The target is a DUF2922 domain-containing protein from Bacillaceae.

Target sequence: MAKVLELNFQAQDGTANVSIRNPKEPIDPVQVKAAMEQIIAANVLYSTKGELTGVIGARIIDRNTQEIEL

Starting nanobody, numbered sequentially along the chain: QVQLQESGGGLVQPGGSLTLSCAASGYTESIISMGWFRQAPGKENEGVAAIRWYTGSTTYADSVKGRFTISRDNAKDTVYLRMNSLKPEDTAIYYCASLTDLGVDDRYDLYWGQGTQVTVSS

The two are predicted to dock like this:
């Protein structure tokens, strides 16, 4: 089971969506927002849309599949 | 997928120097930047330094400017953090991170290493 934590940032020339695979649980919204603000403040992640300038949002993607025998 | 392996941590005296390295392996052709974060006990993660893969431009936290240098090995997918004039306040677990461009509409993957401990103590 692979969960993905998607972080959606405002950037200078658009937006940037940064995925973290297999994030450590439990996922605390306060800690997620704090981490996103640190990523922006440190200017350590560069996107093709320029520098990250703000937090738009975050979501967890939890994809489950079930095979259907034919 | 990218795997990151940090090395070079240890115990040093104040004023001393260390060089950390981070080797990336796996699907590394899509890496667009690599950098270092650190976490001291009881504190939040702090970005330390980053290098943009294709331009070579660098960024540093104000607290380490002039003391730390990030560099990249041209022949390898490896970055280094040269840390000089170390202070007790630099004591932390240092994590390497990489950002890959998925080539699809502003989407990126972020990978983290396991961390390497740096302790600055007399």
């Amino acid at each position: 089971m692979a969960k993905v934590l998607e972080l959606n940032f405002q950037a200078q020339d658009g937006t940037a969506n940064v995925s973290i695979r297999n994030p450590k649980e439990p996922i605390d919204p306060v800690q997620v927002k704090a981490a996103m603000e640190q990523i922006i403040a440190a200017n350590v992640l560069y996107s093709t849309k320029g520098e990250l300038t703000g937090v738009i949002g975050a979501r967890i993607i939890d994809r489950n599949t079930q095979e259907i025998e034919l | 997928q990218v795997q990151l392996q940090e090395s070079g941590g240890g115990l040093v005296q104040p004023g001393g120097s260390l060089t950390l390295s981070c080797a990336a392996s796996g699907y590394t052709e899509s890496i667009i930047s690599m950098g270092w974060f650190r976490q001291a006990p009881g504190k939040e993660n702090e970005g330390v330094a980053a290098i943009r893969w294709y331009t070579g431009s660098t960024t540093y936290a104000d607290s380490v400017k002039g003391r730390f240098t990030i560099s990249r090995d041209n022949a390898k997918d490896t970055v280094y953090l040269r840390m000089n004039s170390l202070k007790p306040e630099d004591t932390a677990i240092y994590y390497c991170a990489s950002l890959t461009d998925l080539g699809v509409d502003d989407r990126y993957d972020l990978y983290w290493g396991q961390g390497t401990q740096v302790t600055v103590s007399s």

Every structure and binding effect here is a computer prediction, not a measurement.

We begin with the starting nanobody as our template and the CDR3 mutation D109V, which is predicted to weaken binding sharply. The binder's D109 forms a salt bridge with the target's R21, and with valine there the model finds no reliable placement for the nanobody. That charge pair probably matters, so the aspartate stays.

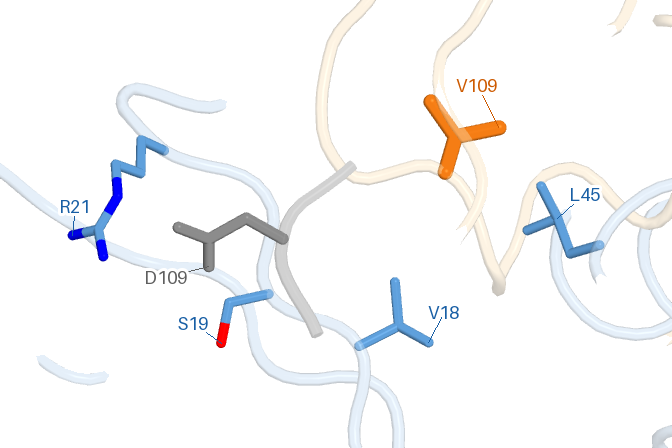
D109V laid onto the template's pose, with the old side chain gray, the new one orange, and target residues V18, S19, R21 and L45 blue. Throughout, dashed lines are the polar contacts of just the one model drawn; the text goes by what most predictions agree on, which may be fewer bonds.

S33G/T59P/Y108V touches all three CDRs, and predicted affinity is far lower. In the template, S33 grazes target Y46, T59 hydrogen-bonds to the backbone of target N43, and Y108 lies against target A16, V18 and S47 while hydrogen-bonding to T48. The variant has no dependable pose. Losing the tyrosine is a plausible cause, but we cannot separate the mutations.

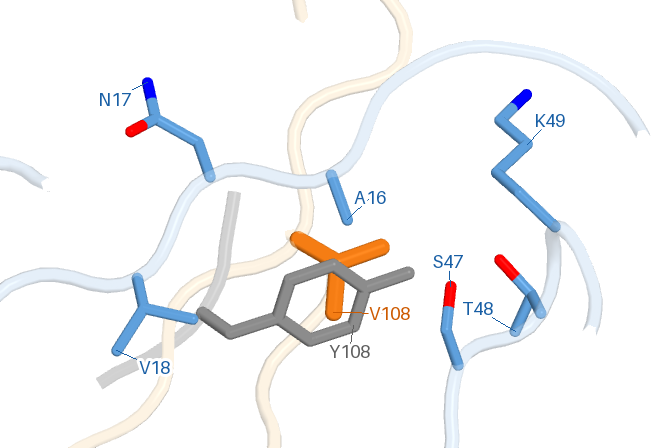
Y108V beside target A16, V18, S47 and T48.

With D106A/R107H/Y108N, the nanobody is much less likely to bind, by the model. This stretch of CDR3 normally pairs backbone to backbone with target N17 and S19, like an added strand, while D106 and R107 form salt bridges with target K49 and E6, respectively. Both charge pairs and the tyrosine ring go at once, and no convincing complex emerges.

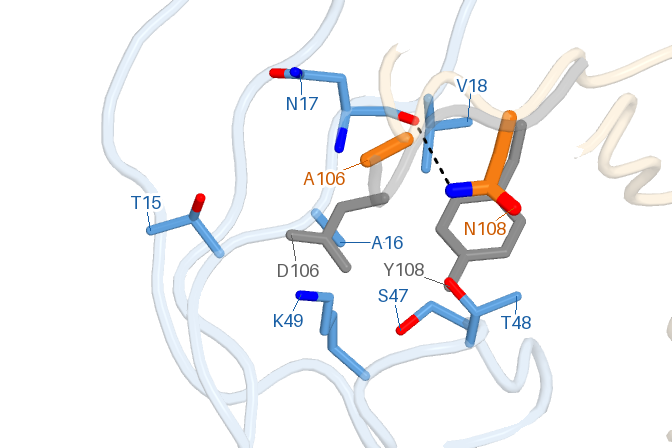
Y108N and D106A with target T15 to V18 and S47 to K49.

Y54R, in CDR2, leaves predicted affinity about the same. Neither side chain makes lasting contact with the target, which probably explains the indifference. Our template is still the starting design.

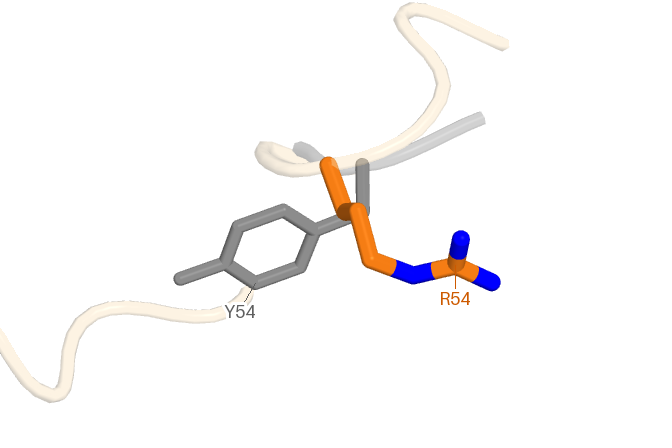
Y54R, with no target residue near enough to draw.

S33N/L102T is predicted to strengthen binding. In CDR1, serine only brushed target Y46, whereas the longer asparagine hydrogen-bonds to its backbone. Position 102, in CDR3, has no steady partner before or after. Elsewhere, binder D106 gains a hydrogen bond to target T15 and loses its packing against K49. N33 is the likelier contributor, though it is not tested alone, and both mutations enter the template.

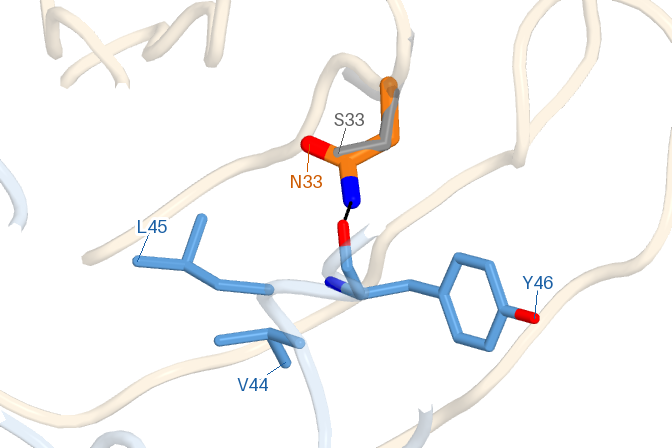
S33N next to target V44, L45 and Y46.

N33M/R52V/T59V is expected to be a weaker binder than this new template. The hydrogen bonds from N33 and T59 to the target backbone disappear, as does the contact of R52 with target Y46. The nanobody settles differently, with M33 against target Q38, I39, A42 and V44, V52 against V44, and V59 against A41 and A42. These greasy contacts apparently do not repay what is lost.

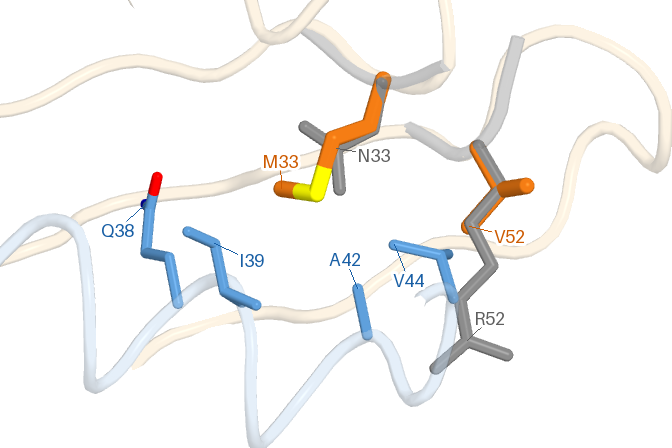
N33M and R52V, with the old binder laid onto the new pose, near target Q38, I39, A42 and V44.

Now take R107Y, which makes essentially no difference to predicted binding. The arginine bridges to target E6 and hydrogen-bonds to N17, but it also sits near the target's positively charged R59. Tyrosine simply rests against N17, so the lost attraction and the relieved repulsion may cancel. The template is unchanged.

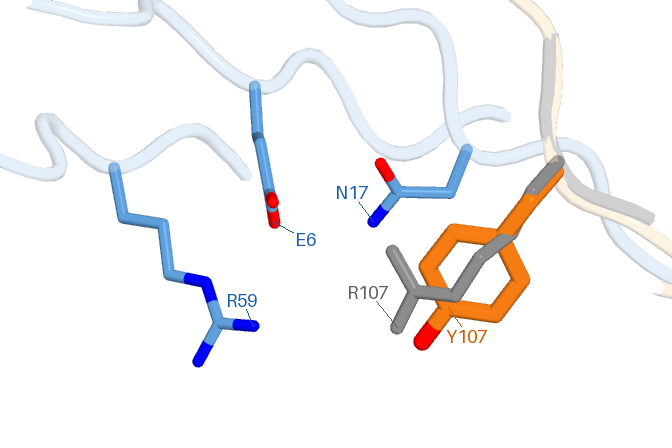
R107Y among target E6, N17 and R59.

One residue along, Y108D is predicted to diminish binding. Aspartate preserves the backbone pairing with target N17 and S19, and even the hydrogen bonds to T48. What goes is the packing against target A16, V18 and S47, along with the contact between binder L110 and target L45. This suggests that the ring supplies something hydrogen bonds cannot replace.

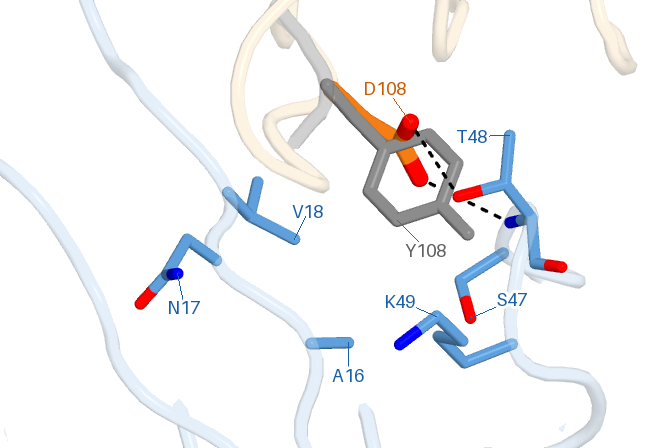
Y108D with target A16, N17, V18, S47 and T48.

For N33F/Y108N, predicted affinity falls a long way. Phenylalanine has no side-chain group to hydrogen-bond with the backbone of target Y46, and asparagine at 108 lacks the ring that covered target A16, V18 and S47. The model cannot place this variant with confidence, and either mutation could contribute.

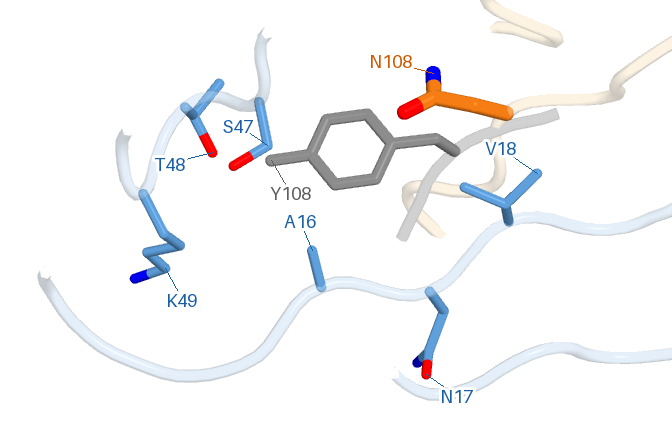
Y108N beside target A16, V18, S47 and T48.

L99F, in CDR3, is expected to bind about as well as the template. Leucine touches target V18 and L45, and phenylalanine extends that reach to I39 and V44. Meanwhile, binder N33 moves its hydrogen bond from the backbone of target Y46 to that of V44, and binder F37 loses target L45. The extra bulk seems to trade contacts without net gain, and leucine stays.

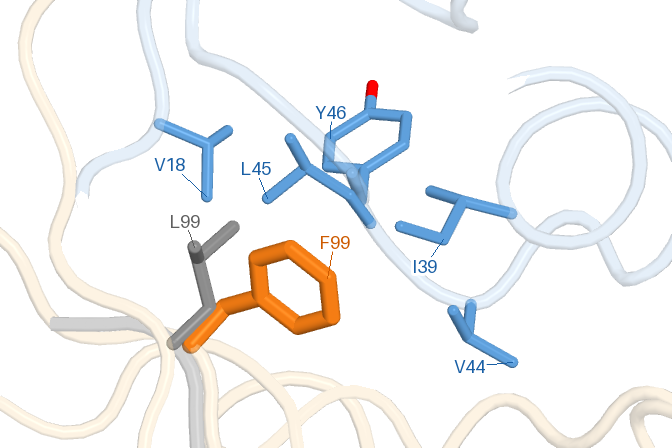
L99F among target V18, I39, V44, L45 and Y46.

M34T, in CDR1, is predicted to boost binding greatly. Methionine has no steady target contact, and threonine only skims target V44, so direct contacts do not explain the size of the effect. Around it, binder N33 now leans on target L45 and Y46, and the binder's framework N45 hydrogen-bonds to target Q38, while binder F37 loses target V44 and L45. Perhaps the smaller residue lets its neighbours settle differently. T34 joins the template.

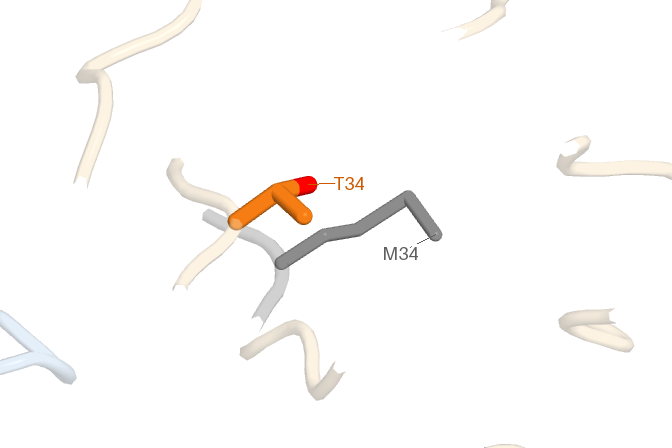
M34T, with no target residue close enough to show.

With I32L/R52F/R107Y, predicted affinity is higher. Position 32 remains at the fringe, near target T48. F52 meets target Y46, as arginine did, but with an uncharged aromatic ring. Y107 stays against target N17, giving up the E6 salt bridge and the like charge near R59. Binder N45 also adds a backbone hydrogen bond with target Q38. R107Y alone was neutral on an earlier template, so the gain may come from the other mutations or from the combination. All three are carried forward.

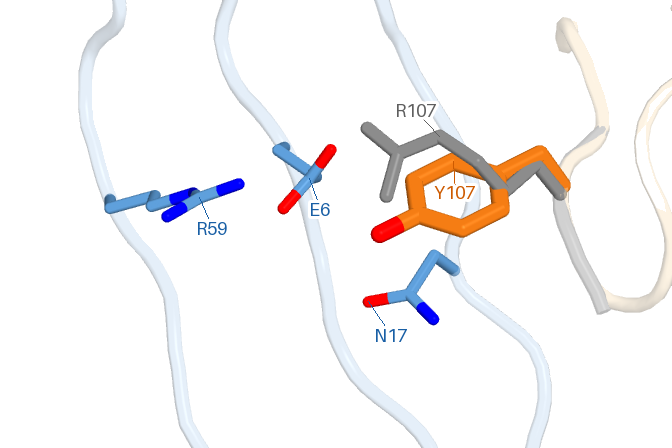
R107Y near target E6, N17 and R59.

T34S/Y107E/D109I is expected to be a much weaker binder. S34 loses the light touch on target V44, E107 hydrogen-bonds to target N17, and I109 merely grazes target S19 and R21. The binder's E44 and N45 also let go of target Q38. Given D109V, the missing R21 salt bridge is a natural suspect, although replacing T34 may cost something too.

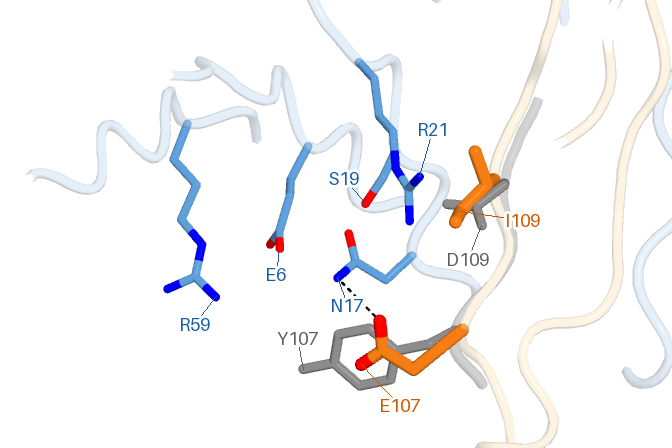
Y107E and D109I with target E6, N17, S19, R21 and R59.

By the model, N33L/T59S is far less likely to bind. In the current template, both N33 and T59 hydrogen-bond to target Y46. Leucine is about the size of asparagine but lacks its polar amide, while serine keeps threonine's hydroxyl. That points toward position 33, although the variant gives no trustworthy pose to check.

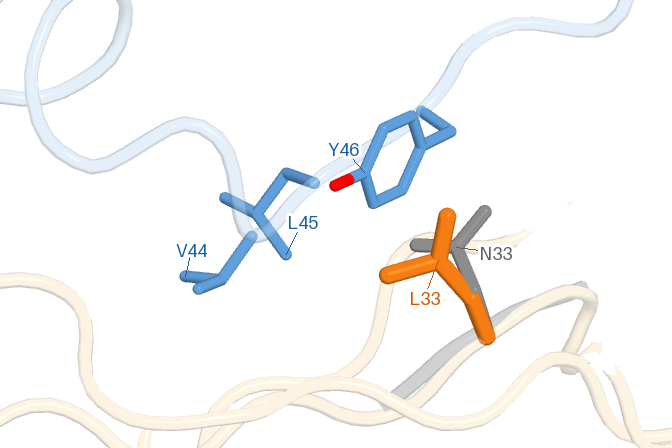
N33L laid onto the template's pose, beside target V44, L45 and Y46.

A50G/L99G/L110Y is predicted to diminish binding severely. In the template, A50 touches target V44, L99 touches V18 and Y46, and L110 nestles among V18, I20 and L45. No reliable complex forms, plausibly because the glycines strip away hydrophobic contact and tyrosine crowds a space suited to leucine.

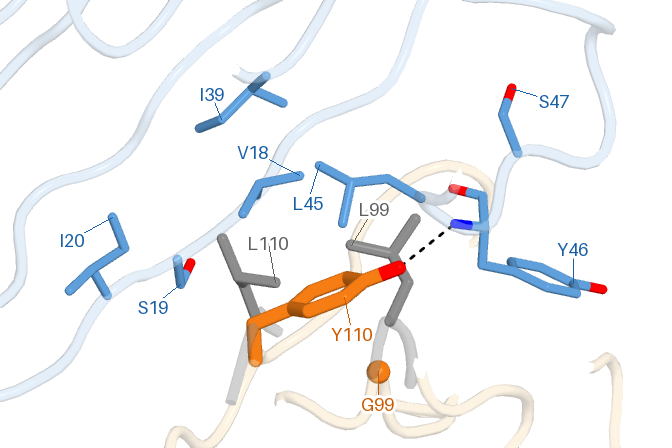
L110Y and L99G near target V18, I20, L45 and Y46.

F52R/D106G lowers predicted affinity. The restored arginine still meets target Y46, and glycine keeps the backbone bond to target N17. The salt bridge from D106 to target K49 is lost, though binder D105 takes over that partner. Binder N45, L99 and W112 also lose contacts with target Q38, Y46 and I20, respectively. We cannot assign the decline to either mutation, and neither is kept.

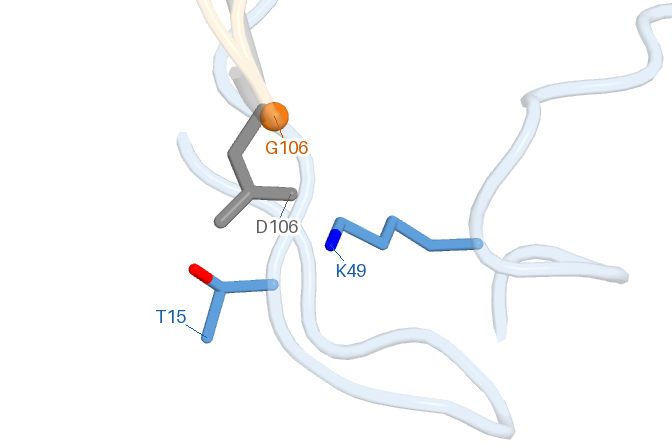
D106G with target T15 and K49.

The best design overall therefore carries I32L/S33N/M34T/R52F/L102T/R107Y. It is expected to be a far stronger binder than the starting nanobody, and its interface is modelled with confidence.

Its sequence is: QVQLQESGGGLVQPGGSLTLSCAASGYTESILNTGWFRQAPGKENEGVAAIFWYTGSTTYADSVKGRFTISRDNAKDTVYLRMNSLKPEDTAIYYCASLTDTGVDDYYDLYWGQGTQVTVSS

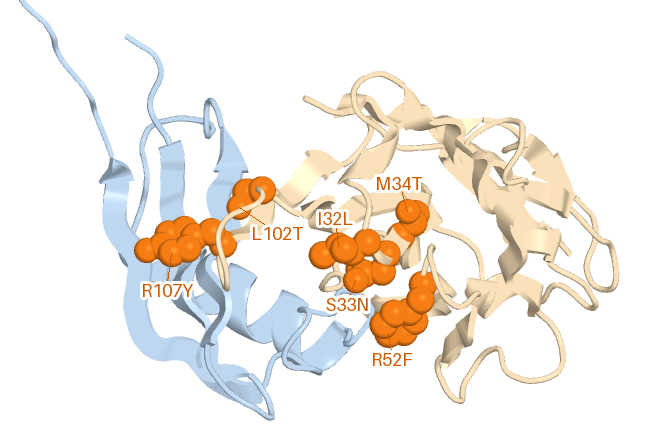
The whole final complex, with the target pale blue, the binder pale orange, and side chains that differ from the start as orange spheres.

So what does this target want? The predictions favor a CDR3 whose backbone, at positions 106, 108 and 110, pairs with the target strand at N17 and S19. Along it, the clearest preferences are tyrosine at 108, for both packing and hydrogen bonds, and aspartate at 109, facing target R21. D106 complements target K49, and L110 covers the target's hydrophobic V18, I20 and L45. There is some freedom at 107, which accepts arginine or tyrosine, and at 99, which accepts leucine or phenylalanine.

Around the target loop bearing Y46, the predictions favor hydrogen-bonding N33 and T59, aromatic F52 and small, nonpolar A50, though that evidence comes from combined mutations. Threonine at 34 has a large predicted benefit on its own, apparently an indirect one. The framework completes the interface, with F37 and W112 against hydrophobic residues, and E44 and N45 at target Q38. By the model, the things to avoid are a hydrophobic residue in place of the acid at 109, losing the ring at 108 and, less certainly, exchanging the amide at 33 for grease or stripping side chains from the hydrophobic contacts.